Tuning a minibinder against ribosomal protein uS9m

The target is the mitochondrial small ribosomal subunit protein uS9m from Bilateria, or a portion of it: KISEIPKPQIDENGKQFITTYECLRKTARADVTIRYPGTGKVTINKEHDITYFEHLQSREQILFPLLFVEQLGKFDIEANVEGGGFAGQAGAIRWGIAMGLRSFVDSDTIEKMRVAGLLTRDYRRRERKKPGQEGARRKYTWKKR

The starting binder has 63 residues: GIKEIIKKMEKIRKELEEFKDEYLLRMIETFLNYVKKYEMSEGTMEEMLIKLRALLKHAKKEQ

Predicted starting complex, target first:
Amino acid sequence: KISEIPKPQIDENGKQFITTYECLRKTARADVTIRYPGTGKVTINKEHDITYFEHLQSREQILFPLLFVEQLGKFDIEANVEGGGFAGQAGAIRWGIAMGLRSFVDSDTIEKMRVAGLLTRDYRRRERKKPGQEGARRKYTWKKR
Amino acid sequence: GIKEIIKKMEKIRKELEEFKDEYLLRMIETFLNYVKKYEMSEGTMEEMLIKLRALLKHAKKEQ
């Protein structure tokens, strides 16, 4: 399906932005705004920065779409999340960022994002939660016996 | 481990050179630089591999 690529709006400071509403992951829901140009600032629920997510992998997931399209540090991210756990919330934000980036990259890049699965919700993490693999807490006991 | 992941990424890079996709070659170089320079979670490095393999598979179909 060819989805319509939205045009960025302009805020009061002249910056381009796109908001992706109803970004869903399991029971988590997010509304995600990306702004260009930015300085790499991340704002979660109006008051928190990226440290709202304590686990390294969650922070990496959020930033991954930006790394994928070679735009890390060039956007500001604003997300309002509710419901679910931190992993679900991070996944919802990640998808919202990826969807918004479609308006700032060329069609070739969008195709690569689609092939890589960034533009579809990540059902695999729900199904394949690795036993004992949750980063530091899973890994320092990753061998149960 | 990290060395095994780097080895796999470098193998993918060699295969991608035959398709002359400048963006994809730049992407894999970026991934390699990040993996070598920064302490990344193992899950993220594994995800990088999965996505690179998907892109390589796609490039082969488009040939």

The target site is mostly helical. Phe64, Leu67, Phe68 and Val115 form a hydrophobic patch, bordered by the charged Glu60, Glu70, Arg94, Asp108 and Lys112. The binder meets it with helices 2 and 3 and nearby loops. Every structure and binding verdict here is computed, not measured. Each candidate mutates the current lead, the best design so far, beginning with the starting binder.

1. Q: Binder Phe31 in helix 2 rests against target Phe64 and Leu67, loop residue Ser41 hydrogen-bonds to target Glu60, and Ile50 has no consistent partner. Does Phe31Met + Ser41Lys + Ile50Trp undermine the current lead? A: Yes, predicted binding falls sharply. No reliable binding arrangement emerges, so there are no new contacts to examine, and no single mutation can take the blame.

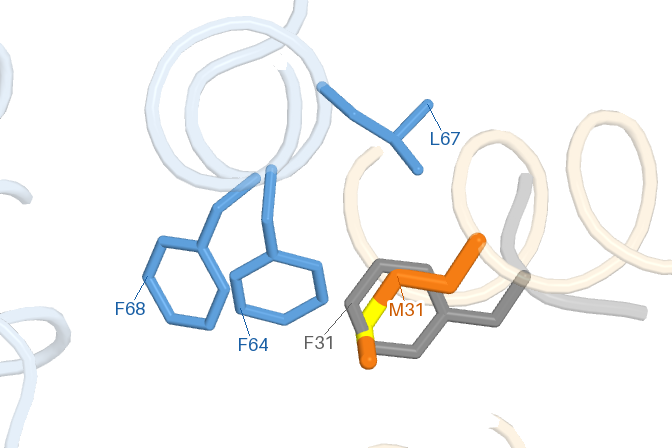
Phe31Met beside target Phe64, Leu67 and Phe68, with the old side chain gray, the new one orange and target residues blue. Here and below, any dashes link polar atoms that lie close in one sampled model; a bond that most other predictions lack is treated as absent in the text.

2. Q: Binder Tyr34 touches target Leu67 and Leu72, Glu39 grazes the site, and Leu55 meets target Phe68, Lys112 and Val115. Is Tyr34Leu + Glu39Arg + Leu55Met a help, a hindrance or neither? A: A major predicted hindrance. Leu34 reaches the hydrophobic patch, but Met55 keeps only Val115. The binder shifts and loses its salt bridges to target Lys112 and Glu70, which may outweigh a new one to Asp108.

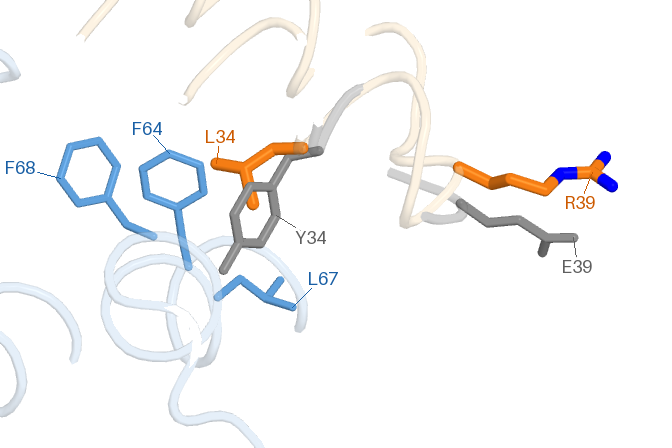
Tyr34Leu + Glu39Arg with target Phe64, Leu67 and Phe68, the old binder overlaid on the new pose.

3. Q: Binder Ser41 touches target Gln57 and holds Glu60 through backbone and side-chain hydrogen bonds. True or false: Ser41Thr would favor binding? A: False; it is predicted to disfavor binding strongly. Thr41 keeps both bonds and adds contact with target Leu56, so the contacts do not explain the drop. Perhaps this loop has little tolerance for extra bulk.

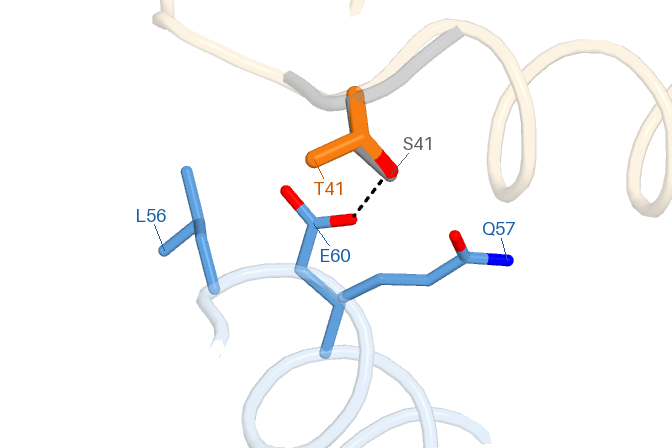
Ser41Thr with target Leu56, Gln57 and Glu60.

4. Q: Binder Met27 lies against target Phe68, loop residue Met40 brushes target Leu56 and Glu60, and Met45 has no stable contact. Does Met27Ile + Met40Phe + Met45Phe weaken the current lead? A: Yes, severely, in the prediction. Ile27 adds target Lys112, Phe40 meets Glu60 and Leu67, and Phe45 stays unengaged. Contacts with target Leu72 and Leu118 disappear, suggesting that the new shapes disturb packing elsewhere.

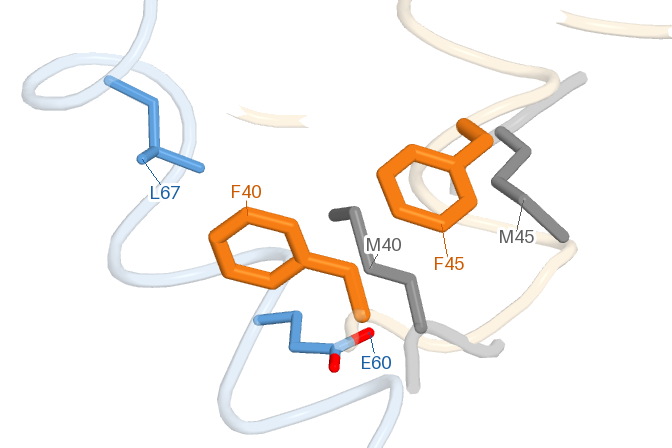
Met40Phe + Met45Phe with target Glu60 and Leu67.

5. Q: Binder Tyr23 hydrogen-bonds to the backbone of target Phe68 and touches Thr109 and Lys112, while binder Gly43 and Ala54 skim the surface. What is the verdict on Tyr23Trp + Gly43Asp + Ala54Gly? A: A large setback for modelled binding. Trp23 touches the same residues without the hydrogen bond, Asp43 meets target Gln57, and the binder moves. The bulkier ring may fit poorly, and glycine may loosen helix 3.

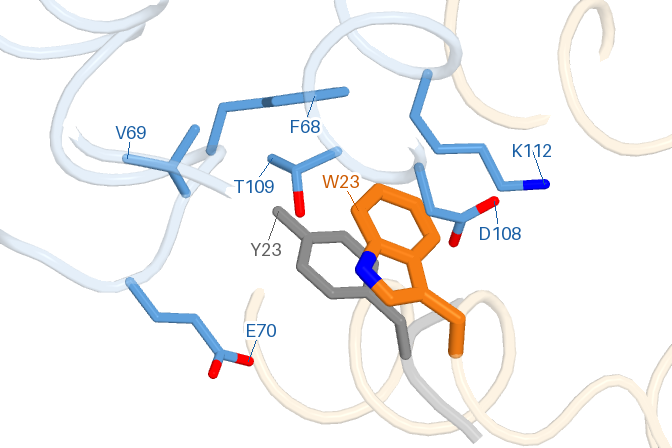
Tyr23Trp among target Phe68, Thr109, Lys112 and their neighbors.

6. Q: Binder Met48, in helix 3, sits against target Phe64. True or false: Met48Ile would improve on the current lead? A: False; computed binding is much worse. Ile48 still touches Phe64, but binder Phe31 no longer does. A branched side chain probably cannot share that ring with its neighbor as well as flexible methionine can.

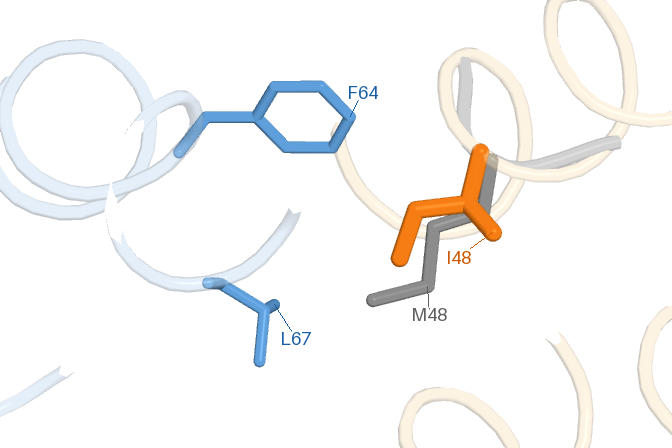
Met48Ile with target Phe64 and Leu67.

7. Q: Binder Ser41 offers a small hydroxyl to target Glu60. Does Ser41Arg undermine what the current lead does well? A: Yes, the prediction is far poorer, and the binder cannot be placed with confidence. Arginine near glutamate sounds attractive, but this result and the threonine one suggest that fit matters more here than opposite charge.

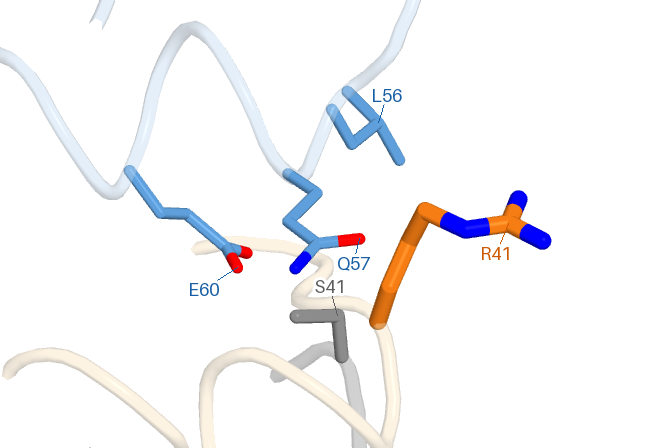
Ser41Arg with target Leu56, Gln57 and Glu60.

8. Q: Binder Ile50, in helix 3, makes no lasting contact with the target. Is Ile50Leu a help, a hindrance or neither? A: Neither, really: predicted binding is about the same, and the current lead stays. Leu50 finds no steady partner either, which probably explains why this conservative swap matters so little.

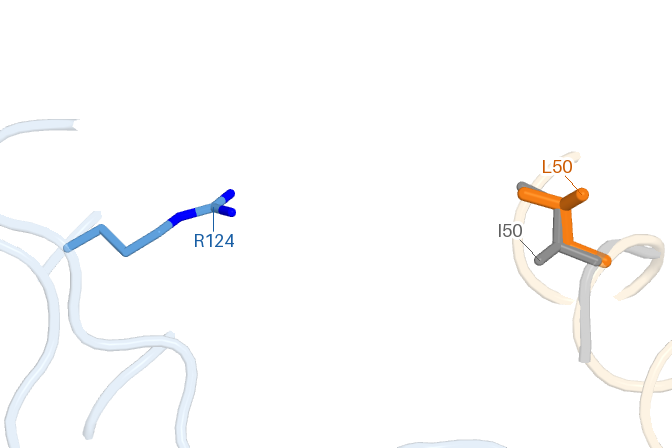
Ile50Leu with target Arg124.

9. Q: Binder Asp21, in the loop before helix 2, forms a salt bridge with target Lys112. True or false: Asp21Asn would favor binding? A: False; binding is expected to suffer greatly. Asn21 has no consistent contact, and binder Phe31 loses target Phe64. Asparagine is similar in size but neutral, pointing to the negative charge as the useful feature.

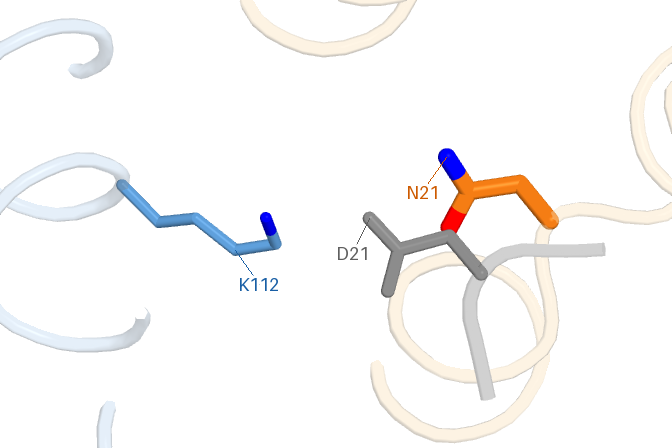
Asp21Asn with target Lys112.

10. Q: Binder Tyr23 bonds to the backbone of target Phe68, Tyr34 rests on target Leu67 and Leu72, and Glu39 grazes target Leu56 and Glu60. Does Tyr23Thr + Tyr34His + Glu39Asp undermine the current lead? A: No, predicted binding improves, and all three mutations carry forward. Thr23 hydrogen-bonds to target Asp108, His34 touches target Leu67 and Trp142, and Asp39 forms a backbone-to-backbone hydrogen bond with target Lys143. Smaller polar residues may suit the rim of the site, though their separate contributions are unknown.

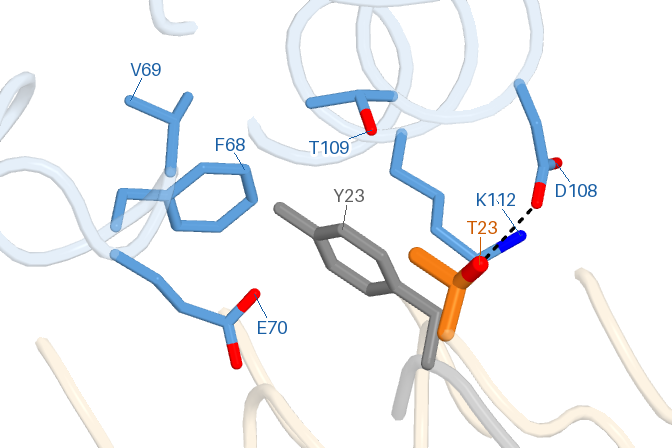
Tyr23Thr among target Phe68, Asp108, Thr109 and Lys112.

11. Q: Binder Glu47, in helix 3, makes a salt bridge with target Arg94. Does Glu47Pro help, hinder or do neither? A: It greatly hinders modelled binding. The bridge vanishes, as does the hydrogen bond from binder Lys51 to the backbone of target Ala116. Besides removing the charge, proline probably distorts the helix.

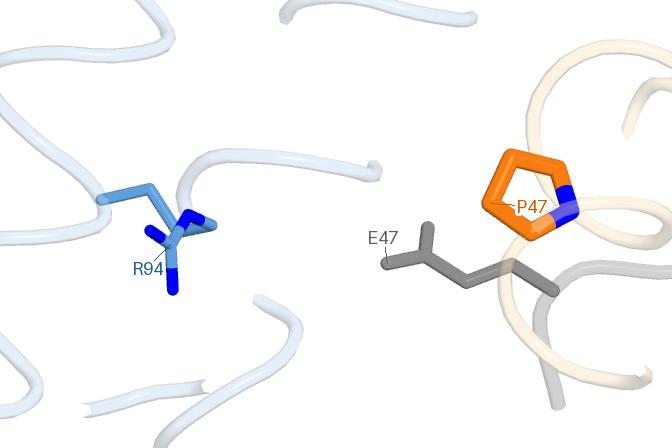
Glu47Pro with target Arg94.

12. Q: Binder Met27 now touches target Phe68 and Lys112, loop residue Tyr38 engages the target's tail at Trp142, Lys144 and Arg145, and Glu47 pairs with target Arg94. True or false: Met27Gln + Tyr38Trp + Glu47Trp would favor binding? A: False; the prediction is far worse. Gln27 bonds to the Phe68 backbone and Trp47 spreads across target Gln61, Phe64, Arg94 and Leu118, but Trp38 lets go of the tail. The added packing apparently cannot repay the lost contacts and salt bridge.

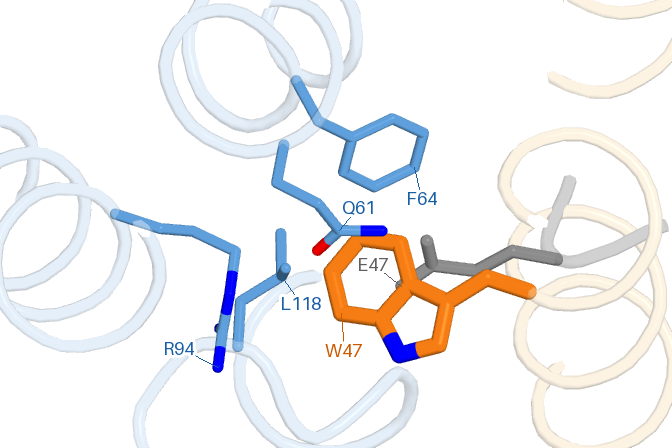
Glu47Trp with target Gln61, Phe64, Arg94 and Leu118.

13. Q: Binder Leu24 leans on target Lys112, Gly43 brushes target Gln57, and Glu47 bridges to target Arg94. Does Leu24Met + Gly43Lys + Glu47Lys set the current lead back? A: Yes, computed binding drops steeply. Met24 keeps Lys112 and Lys43 meets Gln57, but Lys47 only grazes target Gln61. Reversing the charge beside Arg94 is a plausible cause, although this candidate does not isolate it.

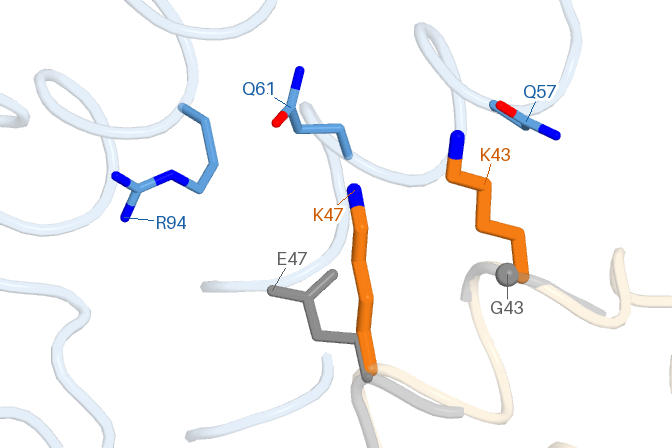
Gly43Lys + Glu47Lys with target Gln57, Gln61 and Arg94.

14. Q: Binder Asp21 and Arg26 form salt bridges with target Lys112 and Glu70, respectively, while His34 touches target Leu67 and Trp142. What is the verdict on Asp21Ser + Arg26Phe + His34Glu? A: A serious predicted hindrance, with no dependable placement of the binder. Removing two charge pairs while putting an acid near a hydrophobic surface could account for it.

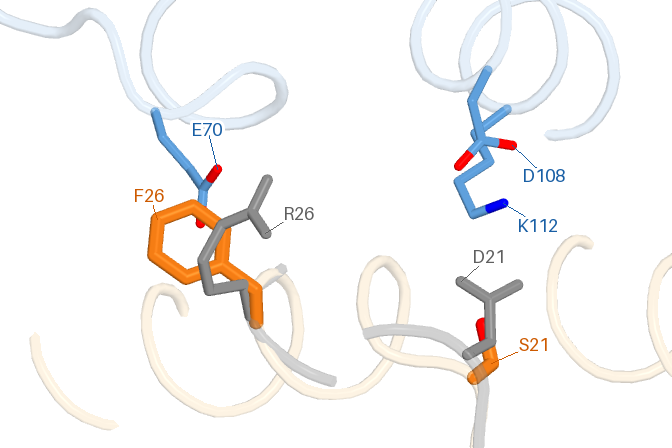
Asp21Ser + Arg26Phe overlaid on the earlier pose, with target Glu70, Asp108 and Lys112.

15. Q: Binder Phe31 covers target Phe64, Leu67 and Phe68, with His34 also on Leu67 and Met48 on Phe64. True or false: Phe31Tyr + His34Tyr + Met48Lys would strengthen binding? A: False; predicted binding is far weaker, and the binder's position becomes uncertain. The starting design accommodated Tyr34, so suspicion falls mainly on the hydroxyl at 31 and the charge at 48, both introduced against hydrophobic residues.

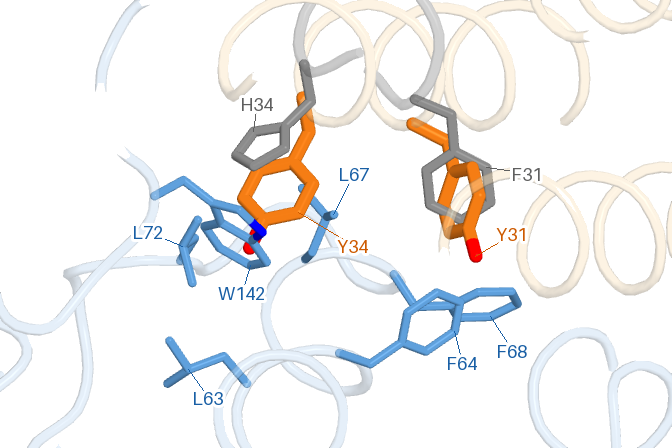
Phe31Tyr + His34Tyr overlaid on the earlier pose, with target Phe64, Leu67, Phe68 and Trp142.

16. Q: Binder Leu24, in helix 2, lies against target Lys112. Does Leu24Ala undermine the current lead? A: No, it improves predicted binding and is kept. Ala24 hardly reaches Lys112, but binder Met27, Met40 and Thr44 gain contacts with target Thr109, Glu60 and Phe64, respectively. Trimming the side chain may let the rest of the binder settle more snugly.

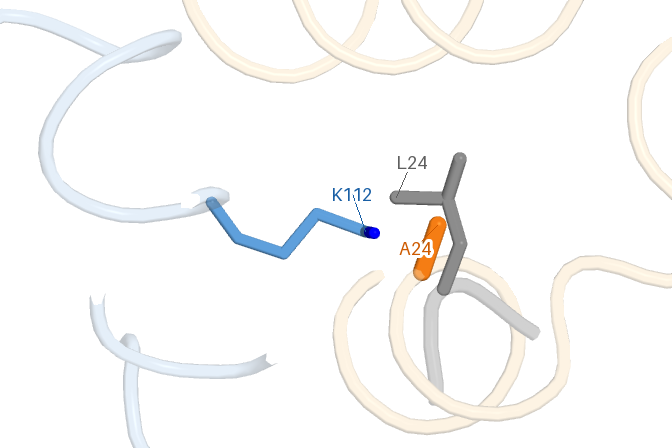
Leu24Ala with target Lys112.

The best design overall carries Tyr23Thr + Leu24Ala + Tyr34His + Glu39Asp, has a confidently modelled interface and is predicted to bind better than the start: GIKEIIKKMEKIRKELEEFKDETALRMIETFLNHVKKYDMSEGTMEEMLIKLRALLKHAKKEQ

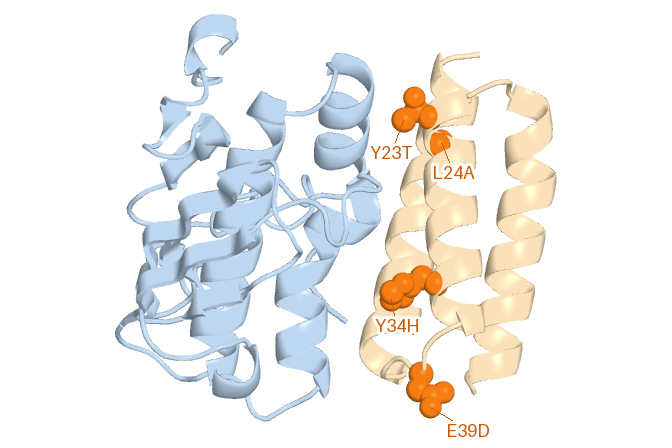
The final complex, with the target pale blue, the binder pale orange and the mutated side chains as orange spheres.

So what does this target want? The predictions favor a hydrophobic center, with binder Met27, Phe31, Met48 and Leu55 covering target Phe64, Leu67, Phe68 and Val115. Shape appears to count too, since even isoleucine is a poor substitute at 48.

Around that center, they favor matched polar partners: binder Asp21 with target Lys112, binder Arg26 with target Glu70, binder Glu47 with target Arg94, and binder Ser41 and Thr44 with target Glu60. They also prefer a small alanine at binder position 24 and, as a set, Thr23, His34 and Asp39.

The changes to avoid, by these predictions, are enlarging Ser41, giving up the acid at 21 or 47, and probably putting polar groups into the hydrophobic center or proline into helix 3. Extra bulk can add contacts and still leave modelled binding worse.